# Antibody Fv variants against a CopY family transcriptional regulator

Target, a CopY family transcriptional regulator: MASMADTQLNRALNHLGPLEGRIMRVVWEHRVEEPFSVRSVLARMPDLAYTTVMTTLARLADKGILTFTAATGRQPYRYRAAMTAGQFLIWSSRRDAQRMVERYGDLALAAFADRLDHLTAEQRERLQKLIDS

Starting Fv: VH: QVQLVQSGAEVKKPGASVKVSCKASGYTFTVYDMEWVRQAPRQGLEWMGEIVPRNGNTRLNQKFKDRVTMTRDTSTSTVYMELSSLRSEDTAVYYCARDSRYKGFDYWGQGTLVTVSS VL: DIVMTQTPLSLSVTPGQPASISCRSSQSLVSDEGENLLYWYLHKPGQPPQLLIYEASNRDSGVPDRFSGSGSGTDFTLKISRVEAEDVGVYYCMQGVETPKTFGGGTKVEIK

The two are predicted to dock like this:
Amino acid sequence: MASMADTQLNRALNHLGPLEGRIMRVVWEHRVEEPFSVRSVLARMPDLAYTTVMTTLARLADKGILTFTAATGRQPYRYRAAMTAGQFLIWSSRRDAQRMVERYGDLALAAFADRLDHLTAEQRERLQKLIDS
Amino acid sequence: QVQLVQSGAEVKKPGASVKVSCKASGYTFTVYDMEWVRQAPRQGLEWMGEIVPRNGNTRLNQKFKDRVTMTRDTSTSTVYMELSSLRSEDTAVYYCARDSRYKGFDYWGQGTLVTVSS
Amino acid sequence: DIVMTQTPLSLSVTPGQPASISCRSSQSLVSDEGENLLYWYLHKPGQPPQLLIYEASNRDSGVPDRFSGSGSGTDFTLKISRVEAEDVGVYYCMQGVETPKTFGGGTKVEIK
Repeated sequence: MASMADTQLNRALNHLGPLEGRIMRVVWEHRVEEPFSVRSVLARMPDLAYTTVMTTLARLADKGILTFTAATGRQPYRYRAAMTAGQFLIWSSRRDAQRMVERYGDLALAAFADRLDHLTAEQRERLQKLIDS
Repeated sequence: QVQLVQSGAEVKKPGASVKVSCKASGYTFTVYDMEWVRQAPRQGLEWMGEIVPRNGNTRLNQKFKDRVTMTRDTSTSTVYMELSSLRSEDTAVYYCARDSRYKGFDYWGQGTLVTVSS
Repeated sequence: DIVMTQTPLSLSVTPGQPASISCRSSQSLVSDEGENLLYWYLHKPGQPPQLLIYEASNRDSGVPDRFSGSGSGTDFTLKISRVEAEDVGVYYCMQGVETPKTFGGGTKVEIK
């Protein structure tokens, strides 16, 4: 049985593009030391070009998934994860739910309410733990 | 096809200000830093400063710090350099240049001649 | 500020002959990651400067292989194995290790 942490990580990665997901797996699994650079990622993924990694890290930063600082002088940018895989998954789920409401209006709200009314005892307990955490 | 297109030549009097624009196209504007370099007549290249387009942060050459302002507009992919309190010594061609922080300045604008004369 | 000293100030070269340009820095140009943050630019008449060499020894895309860079720490060299008419211009080295970024004084290359 996969651990809960591995399941949460895999779900978070499904909200990312393939290359973003490859990189964030390495980052969220702590296989690079933070703060990290493009070269830190390339050491783990030597099949990629420098500019491919650079562009992808910039995109992840634009999405708020990474933060970065410039080093002293004109050294490369140094990146850190802005959030954990779990935090990202929660944030993404909230955004998706909001987009459903924006797209379908009251029908989306009714669908969500219907699902809440049909929860099993186990499902209700899991939901309560997420709310309390 | 990366392109950096600068605003046209300017003639200014001493004491005035000049604002040069640099419009980027052909790449993701926020991935690369933007640099400003000038060259006065019969002189070498002189670095003026840089701007990080994603957040607007700048690092400026102390020689110009009180007289130079760099800004950007991410919606138009444009960087601006404003030099105030102009002197005749500021007569130069002003270049913007893209910087990946890896290859140095790999693409340059066409240059903007600023002439400061009475 | 890091002072960049280029020699010679000018070169007059017979076509097809080699040329060598020296760049010396007042401080080490080695980055935290071990790269030499030294760059070579060519400024041809009527054109903006163009990048030739990055990180001391790597040719930029489209730069002919007759151009090569070498050196480390504080001493760097640009070599042109066979100078051609299109290579005329002023060559500049630049350091990228600290702010302000600084250029060498330039080396003018001409054809005899």

Residues are numbered sequentially along each chain. Binder residues carry HC (heavy chain) or LC (light chain), and unprefixed residues belong to the target. All structures and outcomes described here were computed, and none was measured.

The site combined a helical face of the target, including R39, Y50, M54, T55, A58 and D62, with a loop running from A70 to Y77. In the starting model, CDR-H1 lay against M54 and T55, CDR-H2 reached D62, and acidic light-chain residues surrounded R39. CDR-H3 and CDR-L3 both met the target loop. Each variant was made from, and compared with, the current lead, initially the starting Fv.

## The target loop and its neighbouring CDRs

HC R59W + HC R101L weakened predicted binding. HC R59 had hydrogen-bonded to the G73 backbone, while HC R101 had bonded to the Q75 backbone and rested against R74 and Y77. The variant could not be placed reliably on the target, so its contacts offered no explanation, and neither mutation could be singled out.

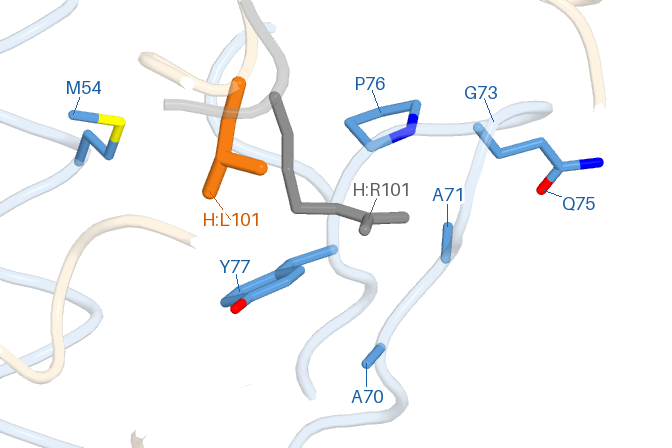
HC R101L is shown with target residues including Q75 and Y77, with the old side chain in gray, the new one in orange and the target in blue. The close-ups each come from a single predicted structure, whose polar contacts are dashed; a bond that most other predictions lack is treated as absent in the text.

LC T99D strengthened predicted binding and became the current lead. Threonine had only grazed G73, whereas aspartate hydrogen-bonded to the G73 backbone and used its own backbone to bond to T72. Elsewhere, HC R54 gained a bond to the A58 backbone, and the positive charge of LC K101 no longer lay close to R74. CDR-L3 may therefore have settled more favorably against the loop.

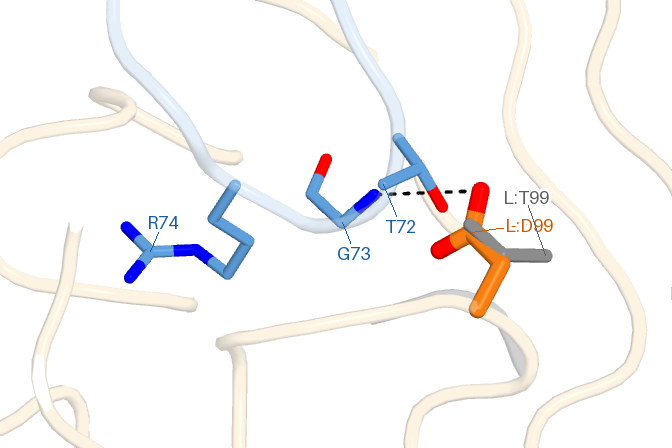
LC T99D is shown with target T72, G73 and R74.

With LC E98K, predicted binding was essentially unchanged, and the mutation was not kept. Both glutamate and lysine merely brushed T72 and G73, which probably explains why charge reversal mattered so little.

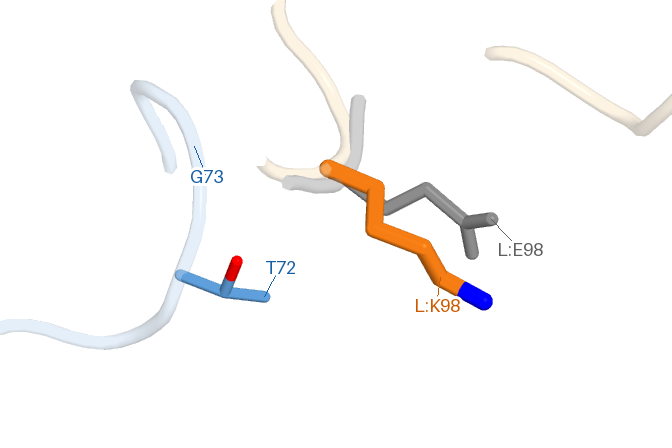
LC E98K is drawn beside target T72 and G73.

HC D99K gave weaker predicted binding and was dropped. Aspartate had lain against R74 and formed a salt bridge with it. Lysine made only marginal contact with A71 and Y77, and the Fv adopted a different pose. Repulsion between the new positive charge and R74 was a plausible cause.

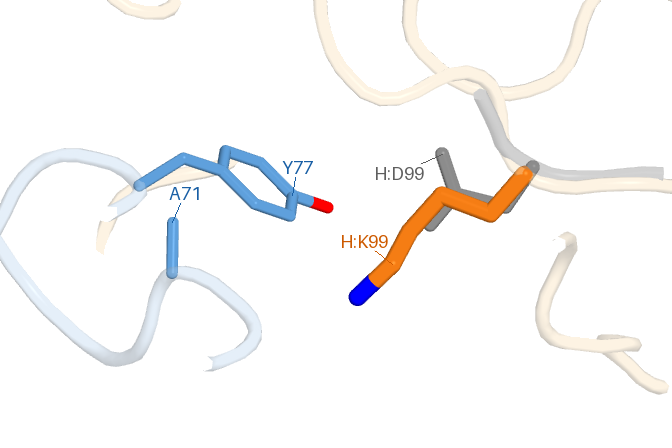
HC D99K is shown with target A71 and Y77, with the old binder superimposed on the new pose.

LC D99N left predicted binding about level, so aspartate stayed. Asparagine preserved the bond from its backbone to T72, but the bond to G73 disappeared, as did that between HC R54 and A58. The earlier gain over threonine thus seemed to require neither those lost bonds nor a negative charge.

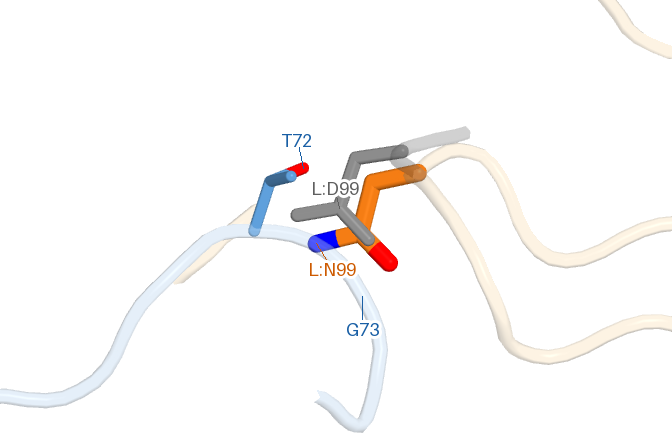
LC D99N appears with target T72 and G73.

## The helical face and CDR-H3

HC R54S made little difference to predicted binding and was not retained. Arginine had formed a salt bridge with D62, bonded to the A58 backbone and leaned on A58, D62 and F68. Serine scarcely reached D62. These arginine contacts looked substantial but apparently contributed little net benefit.

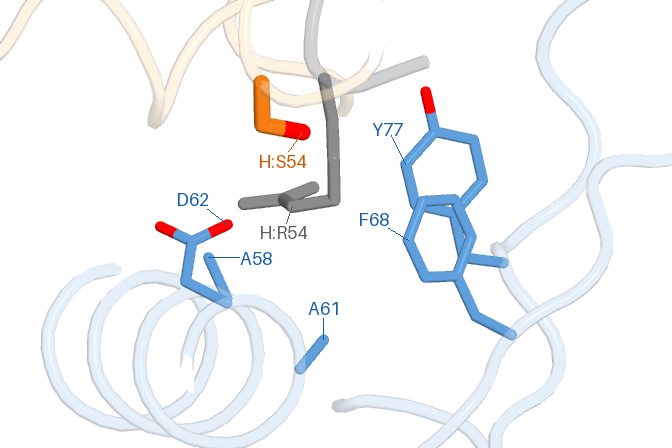
HC R54S is shown with target residues including A58, D62 and F68.

For HC R101I, predicted binding was weaker, and the current lead stood. Arginine had both packed against Y77 and hydrogen-bonded to it, whereas isoleucine offered only a bond from its backbone to R74. A short, branched hydrocarbon probably could not replace arginine's reach and hydrogen-bond donors.

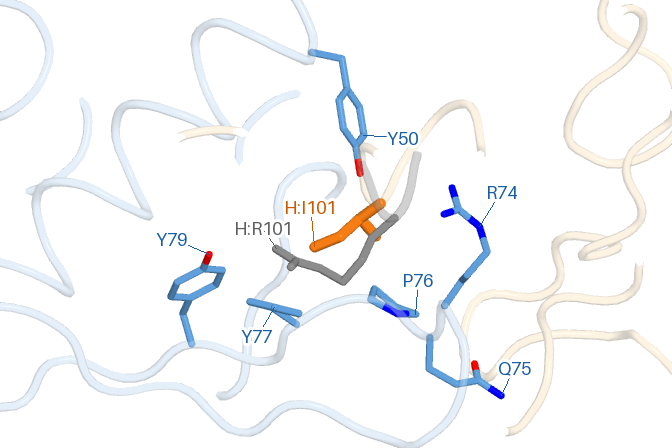
HC R101I is drawn among target residues including R74, Q75 and Y77.

## CDR-L1 and target R39 and R74

LC E35Y gave stronger predicted binding and was carried forward. Both side chains lay against R39, but an aromatic ring may have offered the flat guanidinium group a broader surface. HC R101 also gained a bond to the A71 backbone, while the LC E33 salt bridge to R39 and the HC R54 bond to A58 were lost, so the effect need not have been purely local.

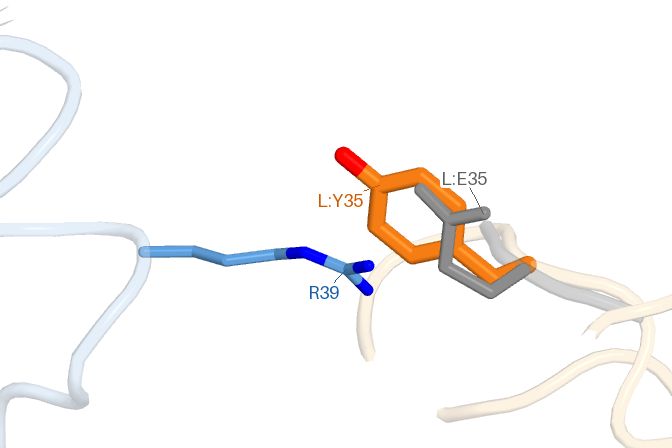
LC E35Y is shown with target R39.

LC Y35A + LC Y39F made predicted binding far weaker, and both tyrosines were kept. Alanine gave up the packing on R39 and found no stable contact. Phenylalanine still lay against R74 but, lacking the hydroxyl, lost the hydrogen bond to it. Either loss could have contributed, and the pair did not separate them.

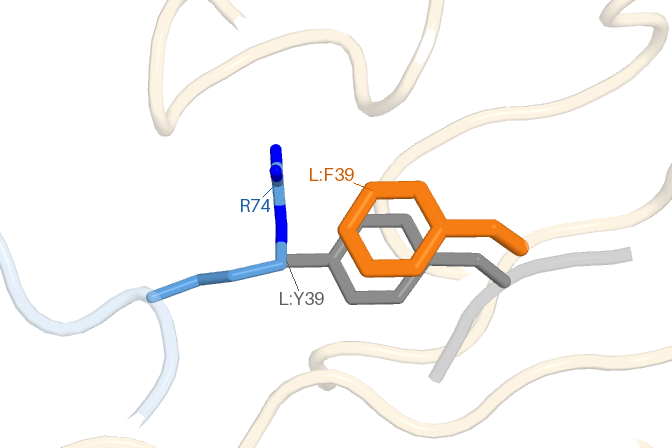
LC Y39F is shown with target R74.

## The surroundings of target R74 and Y77

HC V52L + LC K101A produced stronger predicted binding, and both entered the current lead. Valine had only skimmed F68 and Y77, whereas the longer leucine packed against Y77. Lysine had contacted G73 and R74 and bonded to the G73 backbone, while alanine hardly reached R74.

R74 gained salt bridges with HC E35 and HC E50, although it also came near the like charge of HC R59 and lost its bond to LC Y39. Packing of HC R54 on D62 and LC E33 on P76 lapsed too. Removing lysine may have opened an acidic pocket to R74, but neither mutation was tested alone.

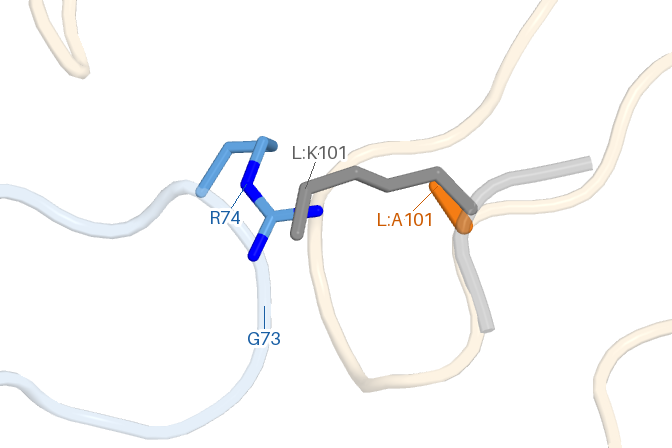
LC K101A is drawn with target G73 and R74.

After HC R54F + HC R101Y, predicted binding was much weaker, and the pair was discarded. Phenylalanine lost the D62 salt bridge and the packing on A58. HC R101 had lain against R74 and Y77 and bonded to the backbones of A71, G73 and Q75, whereas tyrosine rested on Y50 and M54. HC D33 and HC L52 also lost their contacts with Y77. Because serine had been tolerated at HC position 54, losing HC R101 seemed the likelier cause, although a penalty from phenylalanine could not be excluded.

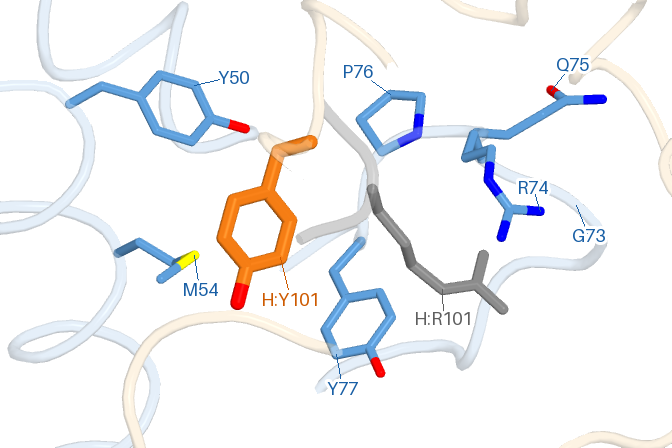
HC R101Y is shown with target residues including Y50, M54, R74 and Y77.

## The loop from target T72 to Q75

LC D32S had no appreciable effect on predicted binding and was not adopted. Aspartate had formed a salt bridge with R78 and bonded through its backbone to Q75. Serine also hydrogen-bonded to Q75, and the missing salt bridge appeared dispensable.

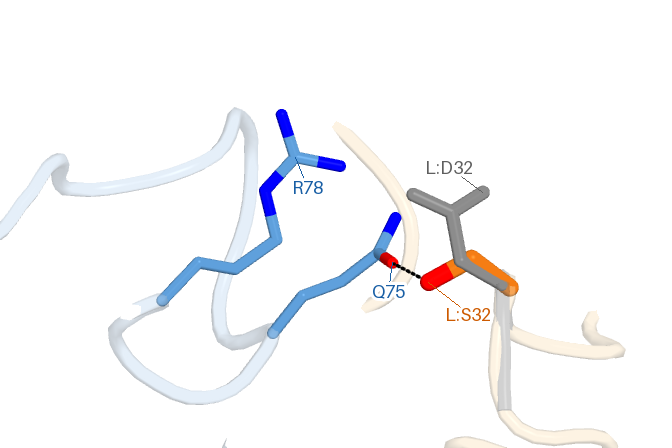
LC D32S appears with target Q75 and R78.

HC E35V weakened predicted binding, so glutamate remained. The salt bridge to R74 vanished, and valine made no lasting target contact. HC V31 also parted from M54, HC L52 from Y77 and HC R59 from the A71 backbone, although LC E33 gained packing on R39 and P76. The glutamate probably helped to seat R74 and, with it, the surrounding interface.

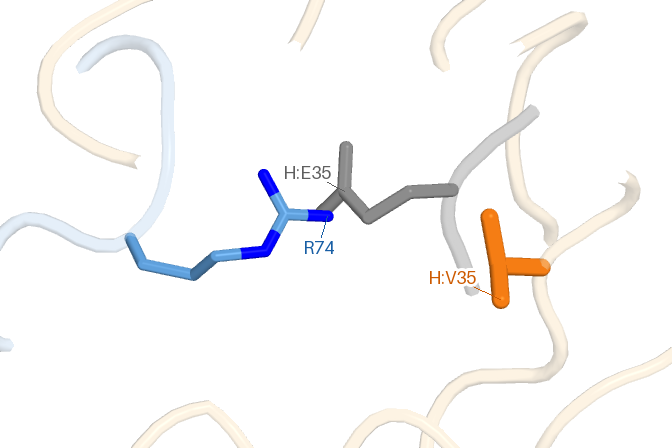
HC E35V is drawn with target R74.

With LC V97T, predicted binding held steady, and valine stayed. Both residues bonded to Q75 through the backbone, an interaction that a similarly shaped side chain would be expected to preserve. The backbone bond from LC D32 to Q75 was lost without evident cost.

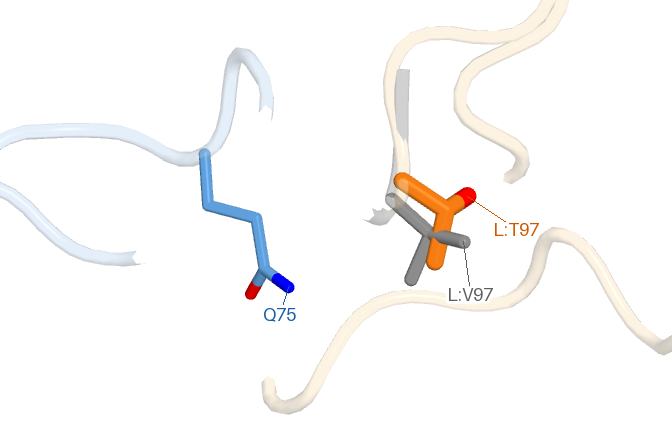
LC V97T is shown beside target Q75.

LC E98Q gave comparable predicted binding and was not kept. Glutamine, like glutamate and lysine before it, only grazed T72 and G73, consistent with a peripheral position.

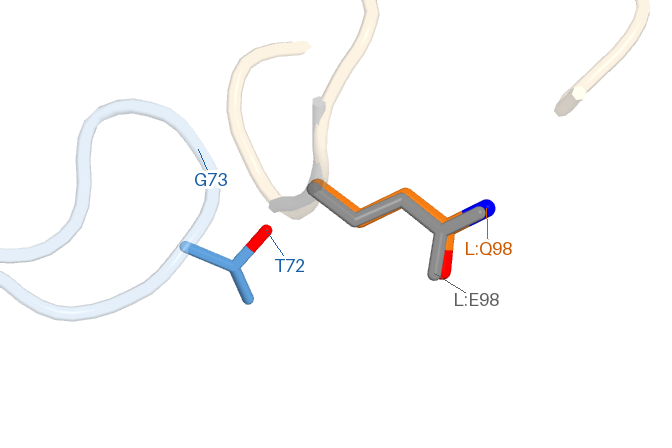
LC E98Q is shown with target T72 and G73.

HC D99E left predicted binding much as it was, and aspartate was retained. Glutamate packed against R74 without the former salt bridge. Taken with the lysine variant, this suggested that a compatible charge mattered more than that particular bridge.

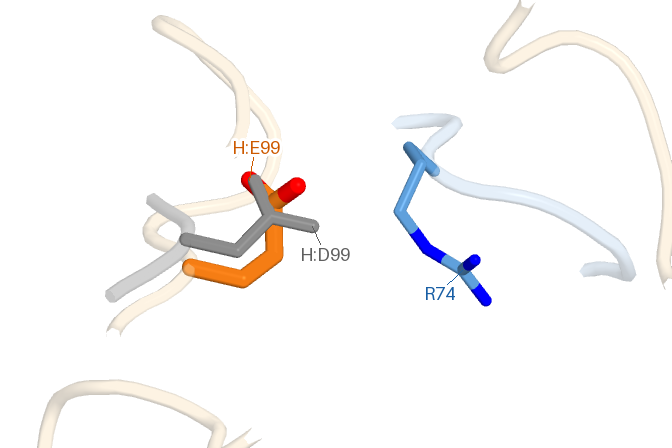
HC D99E appears with target R74.

## The complete interface

The best design overall carried HC V52L + LC E35Y + LC T99D + LC K101A. Its predicted binding was far stronger than that of the starting Fv, and its interface was modelled with moderate confidence.

Final Fv: VH: QVQLVQSGAEVKKPGASVKVSCKASGYTFTVYDMEWVRQAPRQGLEWMGEILPRNGNTRLNQKFKDRVTMTRDTSTSTVYMELSSLRSEDTAVYYCARDSRYKGFDYWGQGTLVTVSS VL: DIVMTQTPLSLSVTPGQPASISCRSSQSLVSDEGYNLLYWYLHKPGQPPQLLIYEASNRDSGVPDRFSGSGSGTDFTLKISRVEAEDVGVYYCMQGVEDPATFGGGTKVEIK

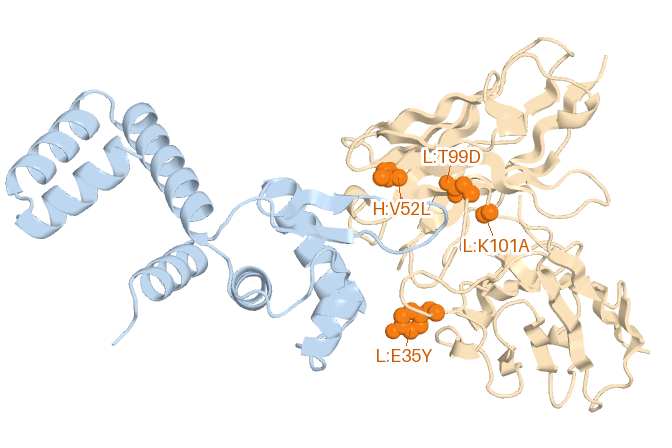
The whole final complex is shown with the target in pale blue, the binder in pale orange and the side chains that differ from the start as orange spheres.

The predictions favored an acidic pocket for target R74, formed by HC E35, HC E50, HC D99 and LC D99. Glutamate also served at HC position 99, as did asparagine at LC position 99 in an earlier lead. A small LC A101 was favored together with HC L52 against Y77. HC R101 supplied long-reaching hydrogen-bond donors to the loop backbone, and LC Y35 gave R39 an aromatic partner. HC V31, HC Y32 and HC Y102 covered the helical face, but alternatives there went untested.

The models tolerated HC R54S, LC D32S, LC V97T and both mutations of LC E98. They disfavored a positive charge at HC position 99, valine in place of HC E35, and the joint replacement of LC Y35 and LC Y39. Every variant with a hydrophobic or aromatic residue in place of HC R101 was predicted to bind more weakly.